A tryptophan on one of the target's strands lay at the heart of this site, with an acidic loop to one side and the edge of a strand to the other. The target was large ribosomal subunit protein eL31 from the TACK group of archaea, and the binder was a 121-residue nanobody. All structures and binding outcomes here were predicted from models of the complex, and none was measured.

Target sequence: MEERLLVIPLKRAYYYTRWRRVEKAVKLLKEKVAKHMKAKEVKLSTAVNEALWSRGAQKPPRRLEVKAVKDEDGVVWVRLQSEETS

Starting nanobody: EVQLVESGGGTVQPGGSLRLSCEVSGTIFSISILGWDRQAPGKQRELVATIFRRGRTYYADSVKGRFAISRDKDKNTVYLEMNNLKPEDTAVYYCDVMWPDGSTGNFGYSWGQGTQVTVSS

Computed backbone of the complex, before any changes:
């Protein structure tokens, strides 16, 4: 199974001051995906970044539904589950 | 800027074969993960096949043994050979590409307009 559908909770980013929330949400997303997939590195698609930053630095989504695929080098590539419908 | 152009679709009888082609903009071809998805009317898009940068392949269970993904770096083209086609393979087939965007943390993702494959008796 090379591709996994994951729902990643990001609400812990809201424990930080509001102007650092999205920055922390990005880090949290990468950490959780890396743990689930045992990744050496996590890459995010443009759409994932846009979803995290779409409402400014203070209002990341509380969760994100993603597709994750791990390549031959242990790098996990993360897209939105909805990315191809847009 | 990445462009993908699929071709090779058509109508065939059950048991028939088709070869899909996808020409990808050349600057990113050799460093990309390439694949094929499909979408039948009223259904969600599903993964069909992937070829990774070093040539490892992956197939959905529904097509394993019947479909083969390959690529030609000289032509910047990825192929999907489809054999023993069944009516349930009827769908629009999209090639897609994921490529590193020059940073270690991000990547680009694009797909083409699709090519119709119809398998009817």
């Amino acid at each position: 199974m090379e591709e996994r559908l994951l729902v990643i909770p990001l609400k812990r980013a809201y424990y930080y001051t509001r102007w650092r929330r999205v920055e922390k949400a990005v880090k949290l997303l990468k950490e959780k995906v890396a743990k689930h997939m045992k990744a050496k590195e996590v890459k995010l698609s443009t759409a994932v970044n846009e979803a995290l930053w779409s409402r400014g630095a203070q209002k990341p989504p509380r969760r994100l539904e993603v597709k994750a695929v791990k390549d031959e080098d242990g790098v996990v590539w993360v897209r939105l589950q909805s990315e191809e419908t847009s | 800027e990445v462009q993908l152009v699929e071709s090779g679709g058509g109508t065939v009888q059950p048991g028939g074969s088709l070869r899909l082609s996808c020409e990808v903009s050349g600057t990113i071809f050799s460093i990309s993960i390439l694949g094929w998805d499909r979408q039948a009317p009223g259904k969600q898009r599903e993964l069909v096949a992937t070829i990774f940068r070093r040539g490892r392949t992956y197939y959905a269970d529904s097509v394993k043994g019947r479909f083969a993904i390959s690529r030609d770096k000289d032509k910047n083209t990825v192929y999907l050979e489809m054999n023993n086609l069944k009516p349930e393979d009827t769908a629009v087939y999209y090639c897609d590409v994921m490529w590193p965007d020059g940073s270690t943390g991000n990547f680009g993702y694009s797909w083409g307009q699709g090519t119709q494959v119809t398998v009817s008796s």

Numbering runs sequentially along each chain rather than following an antibody scheme, and every mutation is in the binder. At the start, the binder's I33, M98, P100 and F107 surrounded that tryptophan, target W77. CDR2 met the target's acidic D71, E72 and D73, while CDR3 ran alongside target K43 to T46. Each variant was compared with the baseline, the best design up to that point.

## R53E, N106T, Y109F

Binder R53 formed salt bridges with target D71 and D73, N106 hydrogen-bonded to target N49, and Y109 rested on target R79 and E83. Basically, mutating all three pushed predicted binding sharply downward. No reliable pose emerged. Placing glutamate beside two aspartates probably turned attraction into repulsion, although the other mutations may have contributed.

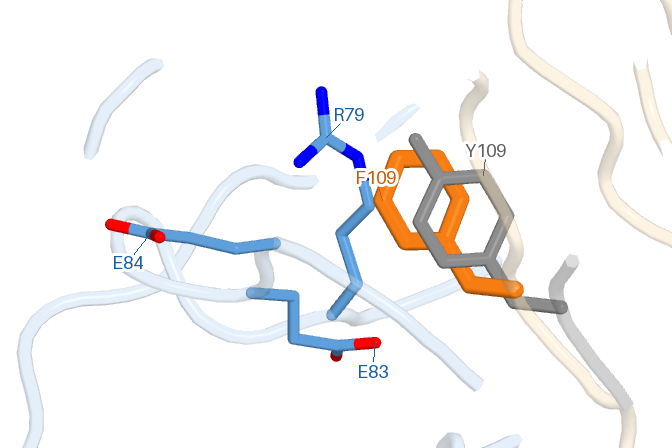
Y109F near target R79, E83 and E84, with the old side chain gray, the new one orange and the target's residues blue. Dashes in these pictures mark polar contacts in a single prediction; the text goes by what most predictions agree on, which may be fewer bonds.

## D96G, N106S, F107I

Binder D96 had no lasting target contact, and N106 bonded to target N49. F107 lay among target K43, L44, S45, W77, V78 and R79, its backbone hydrogen-bonded to L44 and T46. The three mutations together: a far worse binder by prediction. The model could not place it convincingly. Isoleucine, smaller and branched, may have filled the phenyl ring's space poorly.

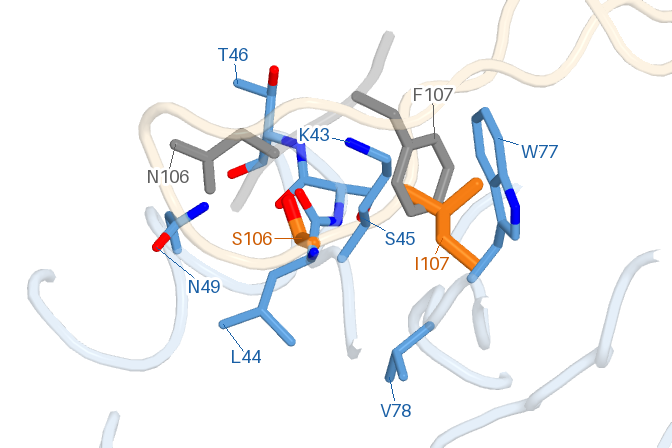
F107I and N106S, laid onto the earlier design's pose, with target K43 to T46, N49, W77 and V78.

## I33V, F52L, R53G

Binder I33 touched target W77, F52 covered target V69, D71 and E72, and R53 paired with the loop's aspartates. Predicted engagement of the target by this variant waned steeply, leaving no trustworthy pose. All three side chains had shrunk, and losing the arginine's charge was a plausible cause.

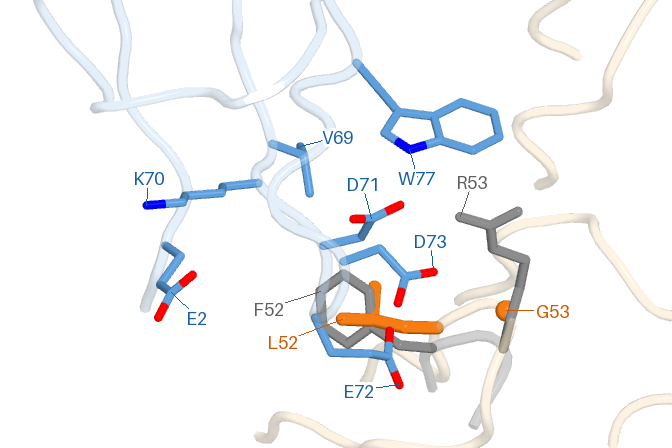
F52L and R53G beside target V69 to D73 and W77.

## F52G, R56S, Y58L

These mutations removed large side chains from CDR2. F52 had lain against target V69, D71 and E72, R56 had contacted target E72 and formed a salt bridge with E2, and Y58 had leaned on E2. All told, the variant was predicted to bind more strongly, and it became the baseline.

G52 only grazed the target. S56 kept the backbone hydrogen bond to target E72 and touched M1, while L58 reached target M1, E2 and E3. Binder T50 also met target M1, and I33 met target D71. Less bulk may have let CDR2 settle more comfortably against the target's N-terminus, outweighing the lost salt bridge.

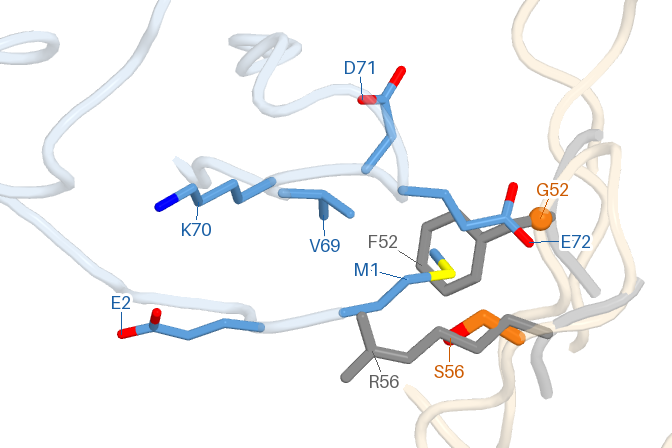
R56S and F52G with target M1, E2 and V69 to E72.

## I31K, I51M, G102P, N106Q

Binder I31 and G102 made no steady contact, I51 brushed target M1, and N106 bonded to target N49. This set was worth a look, because it improved predicted binding. All four mutations were carried into the baseline.

Q106 hydrogen-bonded to target T46 while resting on N49, and binder R53 gained contact with target W77. K31 and M51 hardly touched the target, and P102 stayed clear. Some contacts went, including the backbone bond from binder G105 to target L44. Glutamine's reach or proline's stiffening of CDR3 could have helped, but neither was tested alone.

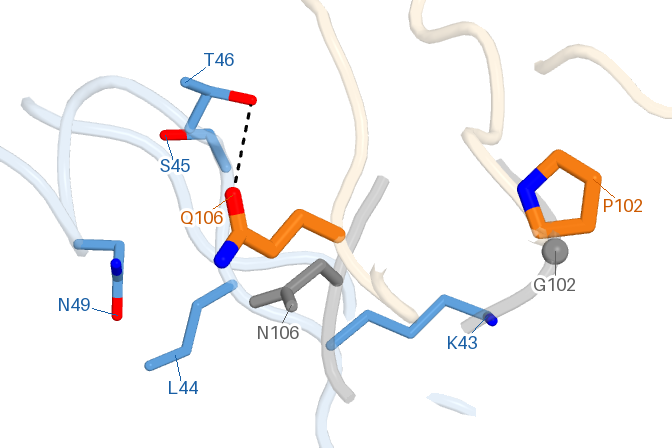
N106Q and G102P near target K43 to T46 and N49.

## K31M, G52F, S56R

This variant restored two original CDR2 residues and replaced K31, which skimmed target W77. G52 had made little contact, whereas S56 hydrogen-bonded to target E72. The predicted verdict: an impaired binder.

F52 recovered its old contacts, but R56 regained no salt bridge with target E2 and lacked serine's additional bond to E72. Binder T50 lost target M1. M31 remained peripheral, so the result supported the idea that small residues suited positions 52 and 56.

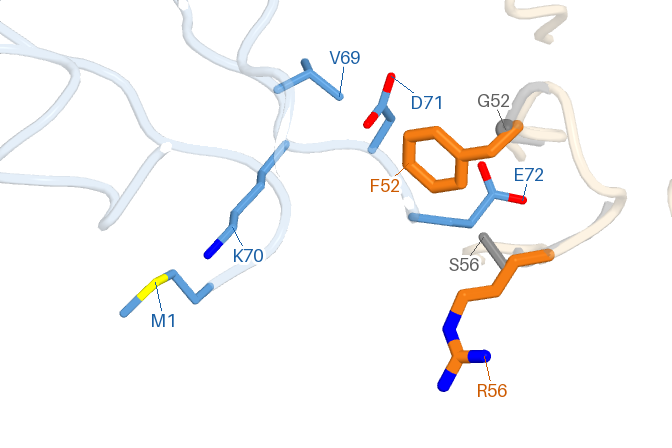
S56R and G52F with target M1 and V69 to E72.

## I33A, G55N, S56N, F107Y

Binder I33 and F107 both contacted target W77, while G55 and S56 hydrogen-bonded to target E72. Basically, these four mutations drove predicted binding far downward. No dependable pose was found. With both the packing around the tryptophan and the CDR2 turn altered, either could have been responsible.

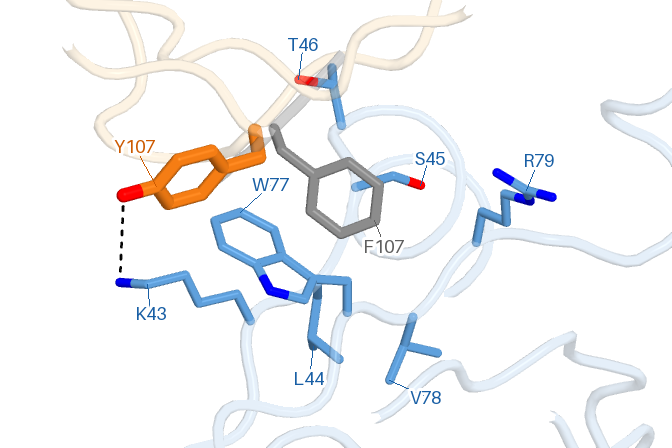
F107Y among target K43 to T46 and W77 to R79.

## G52F, S56R, F107Y

The same two CDR2 reversions, near target E72, were now combined with a hydroxyl on F107, the ring between target L44 and W77. This combination: a much worse predicted binder, with no credible pose. The reversions had cost less when paired with K31M, which suggested that the ring's snug surroundings had little room for a polar tip.

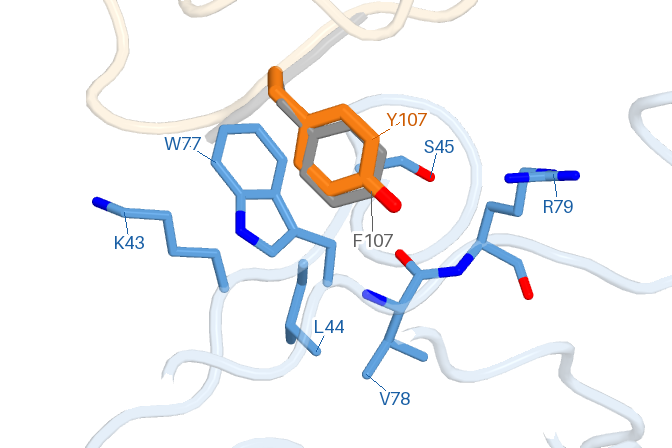
F107Y with target K43 to S45 and W77 to R79.

## R53G, F107L, Y109W

Binder R53 held the acidic loop and touched target W77, and F107 sat between the target's strands. Y109 now hydrogen-bonded to target R79 and lay against E83 and E84. Modelled engagement of the target by this variant waned greatly.

G53 lost the salt bridges. L107 kept its backbone bonds but fell short of target V78 and R79. W109 touched target A47 and R79, giving up the hydrogen bond and both glutamates. A new salt bridge from binder D37 to target K67 apparently could not compensate.

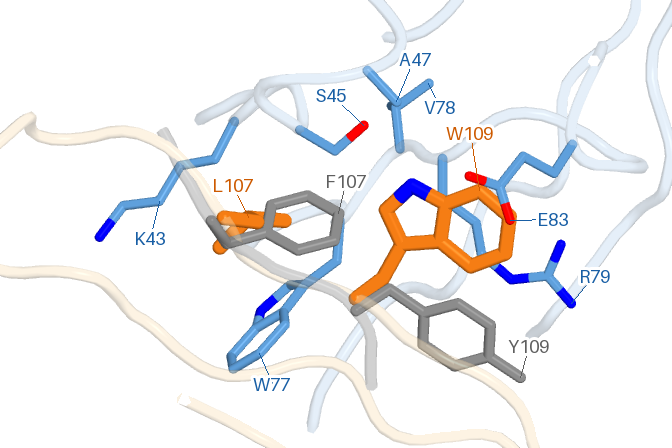
F107L and Y109W with target K43, S45, A47, W77 to R79 and E83.

## M51I, L58Y, Q106G

Binder M51 brushed target M1, L58 rested on target E2, and Q106 engaged target T46 and N49. All told, the variant replacing them was expected to bind more weakly.

I51 remained marginal and Y58 spread across target M1 to E3, but G106 lost both of glutamine's partners. Binder R53 also left target W77, and S56 lost a bond to target E72. These losses, perhaps with a looser CDR3, seemed to outweigh added contact at the target's N-terminus.

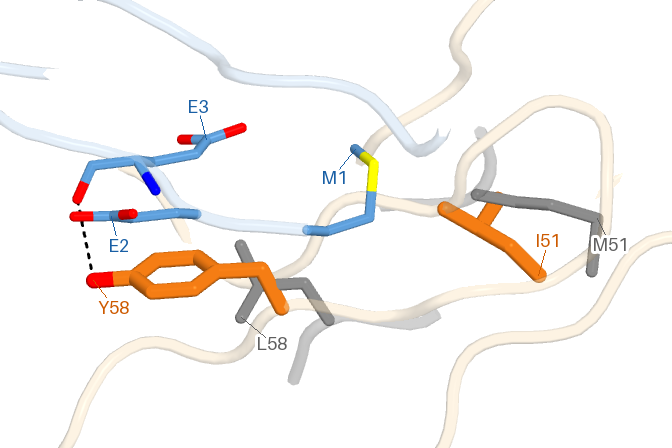
L58Y and M51I beside target M1, E2 and E3.

## R54Y, S56T, L58H, Q106E

Binder R54 formed a salt bridge with target D73, S56 bonded to target E72, L58 touched target E2, and Q106 bonded to target T46. The set was worth a look, because it impaired predicted binding.

T56 preserved serine's bonds, and E106 hydrogen-bonded to both target T46 and N49. However, Y54 offered target D73 only a neutral hydrogen bond, H58 slipped off E2, and binder T50 lost target M1. Shedding positive charge and adding negative charge probably suited this acidic site poorly.

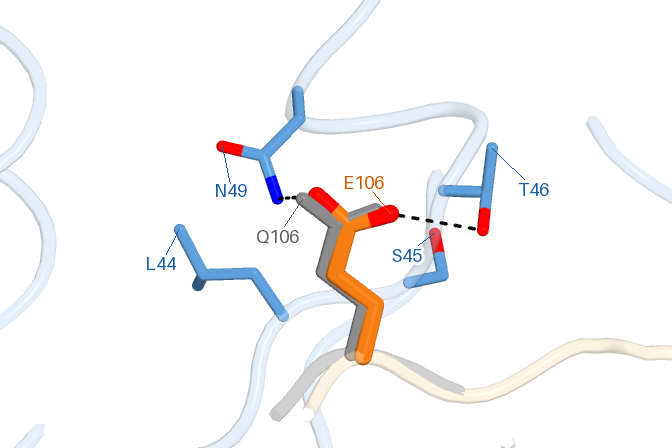
Q106E with target L44 to T46 and N49.

## K31S, R54T, S56K, Y109K

Binder K31 skimmed target W77, R54 and S56 gripped the acidic loop, and Y109 lay on target R79, E83 and E84. The computed verdict on these mutations: a severely impaired binder. Its pose was too uncertain to interpret. Threonine could not replace a salt bridge, and lysine at 109 may have been repelled by target R79 despite the nearby glutamates.

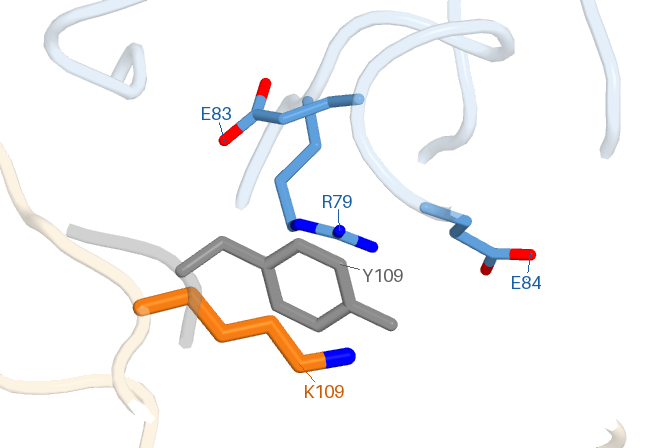
Y109K near target R79, E83 and E84.

## I33Y, T50N, L58M

Binder I33, T50 and L58 rested on target W77, M1 and E2, respectively. Basically, replacing them sent predicted binding steeply downward. The model settled on no clear pose. Tyrosine may have fitted badly beside the tryptophan, though the other mutations could also have disturbed packing.

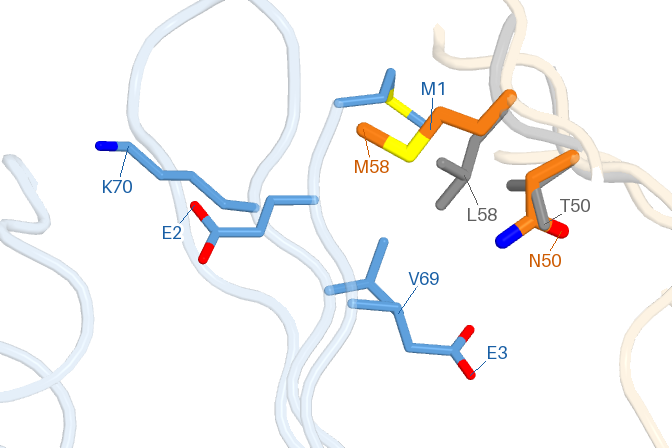
L58M and T50N, laid onto the earlier design's pose, with target M1 to E3, V69 and K70.

## K31R, I33R, T50I, M98Y

Binder K31, I33 and M98 all bordered target W77, with M98 also touching target V69, while T50 met target M1. These mutations together: a far worse binder in the prediction.

R31 and I50 behaved much like their predecessors, and Y98 added a hydrogen bond to target R79. R33, however, left W77 and only grazed V69. Trading compact hydrophobic packing for a long charged side chain was a likely cost.

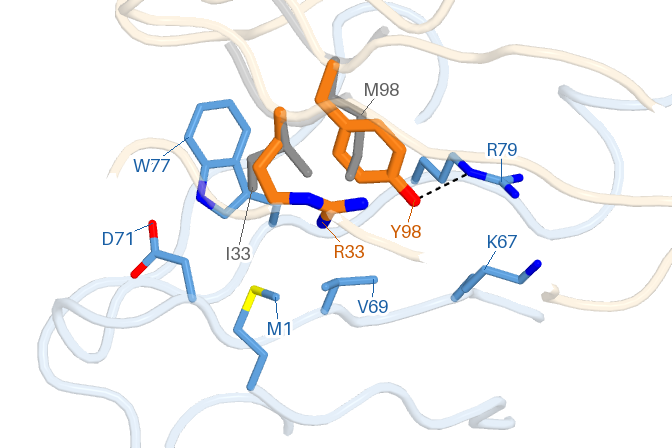
M98Y and I33R with target M1, K67, V69, D71, W77 and R79.

## I33T, G55S, G105A

Binder I33 sat against target W77, G55 made a backbone bond to target E72, and G105 had no steady partner. Predicted engagement of the target by this variant fell away markedly.

T33 lost W77, and A105 merely brushed target K43 and L44. S55 kept its bond, but binder R53 lost its own to target E72. Position 33 again appeared to need isoleucine's shape and hydrophobicity, though replacing the glycines may also have strained the loops.

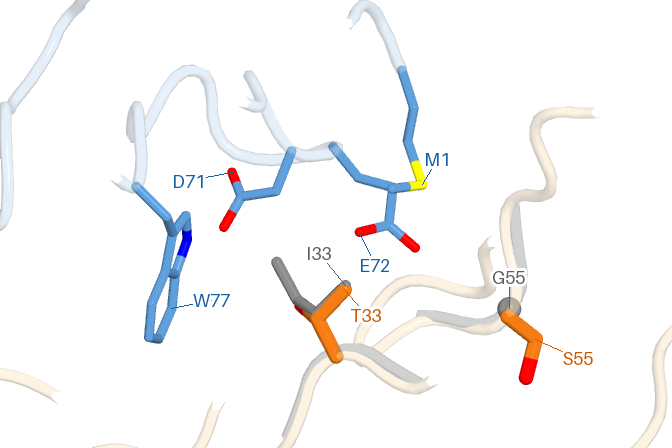
I33T and G55S with target M1, D71, E72 and W77.

## G52L, R54Q, S56D, L58K

Binder G52 sat almost clear of the target, R54 paired with target D73, S56 bonded to target E72, and L58 touched target E2. All told, this variant was predicted to bind more weakly.

L52 reached target D71 and E72, but Q54 reduced the salt bridge to a hydrogen bond, and D56 put a negative charge beside E72. K58 found no steady partner, and binder T50 lost target M1. Poorer charge matching was a likely explanation.

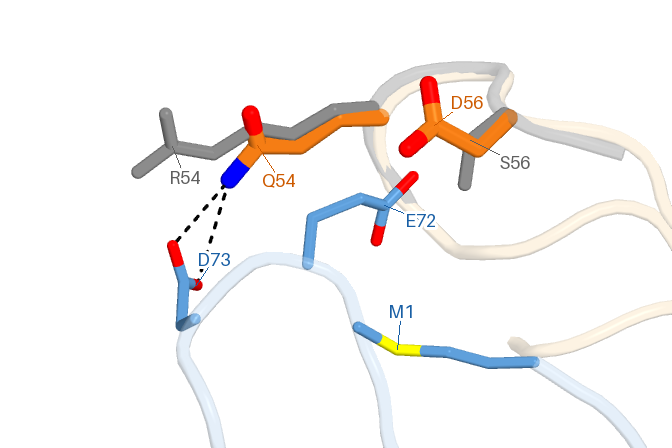
R54Q and S56D beside target M1, E72 and D73.

## What the target wanted

The best design combined F52G, R56S and Y58L with I31K, I51M, G102P and N106Q. Its predicted binding was far better than the start's, with moderate confidence in the modelled interface.

Final nanobody: EVQLVESGGGTVQPGGSLRLSCEVSGTIFSKSILGWDRQAPGKQRELVATMGRRGSTLYADSVKGRFAISRDKDKNTVYLEMNNLKPEDTAVYYCDVMWPDPSTGQFGYSWGQGTQVTVSS

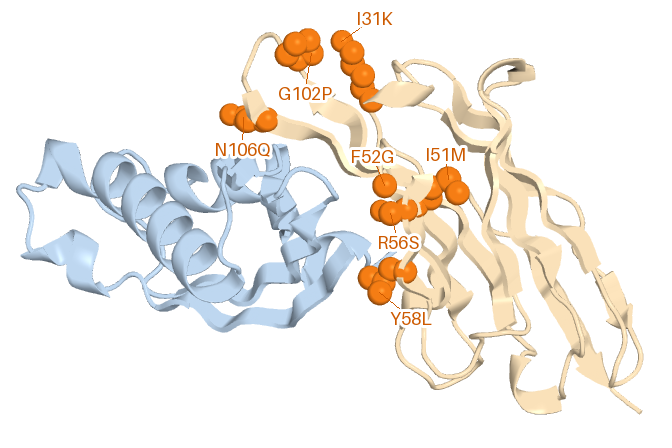
The whole final complex, with the target pale blue, the binder pale orange and side chains that differ from the start as orange spheres.

Because mutations always came in groups, the preferences at single positions remain inferences. Around target W77, the predictions favored hydrophobic packing from binder I33, M98, P100 and F107, with F107 also bonding through its backbone to target L44 and T46. Every variant that altered I33 or F107 fared far worse, as did those that altered Y109, the binder's partner for target R79, E83 and E84.

At the target's D71 to D73 loop, the predictions favored arginines at binder positions 53 and 54, glycines at 52 and 55, and a small hydrogen-bonding serine at 56. Binder T50 and L58 suited the target's N-terminus, and Q106 suited target T46 and N49. They disfavored acidic residues facing the loop, bulk at 52 and 56, and extra peripheral contacts gained at the expense of the salt bridges or the packing on W77.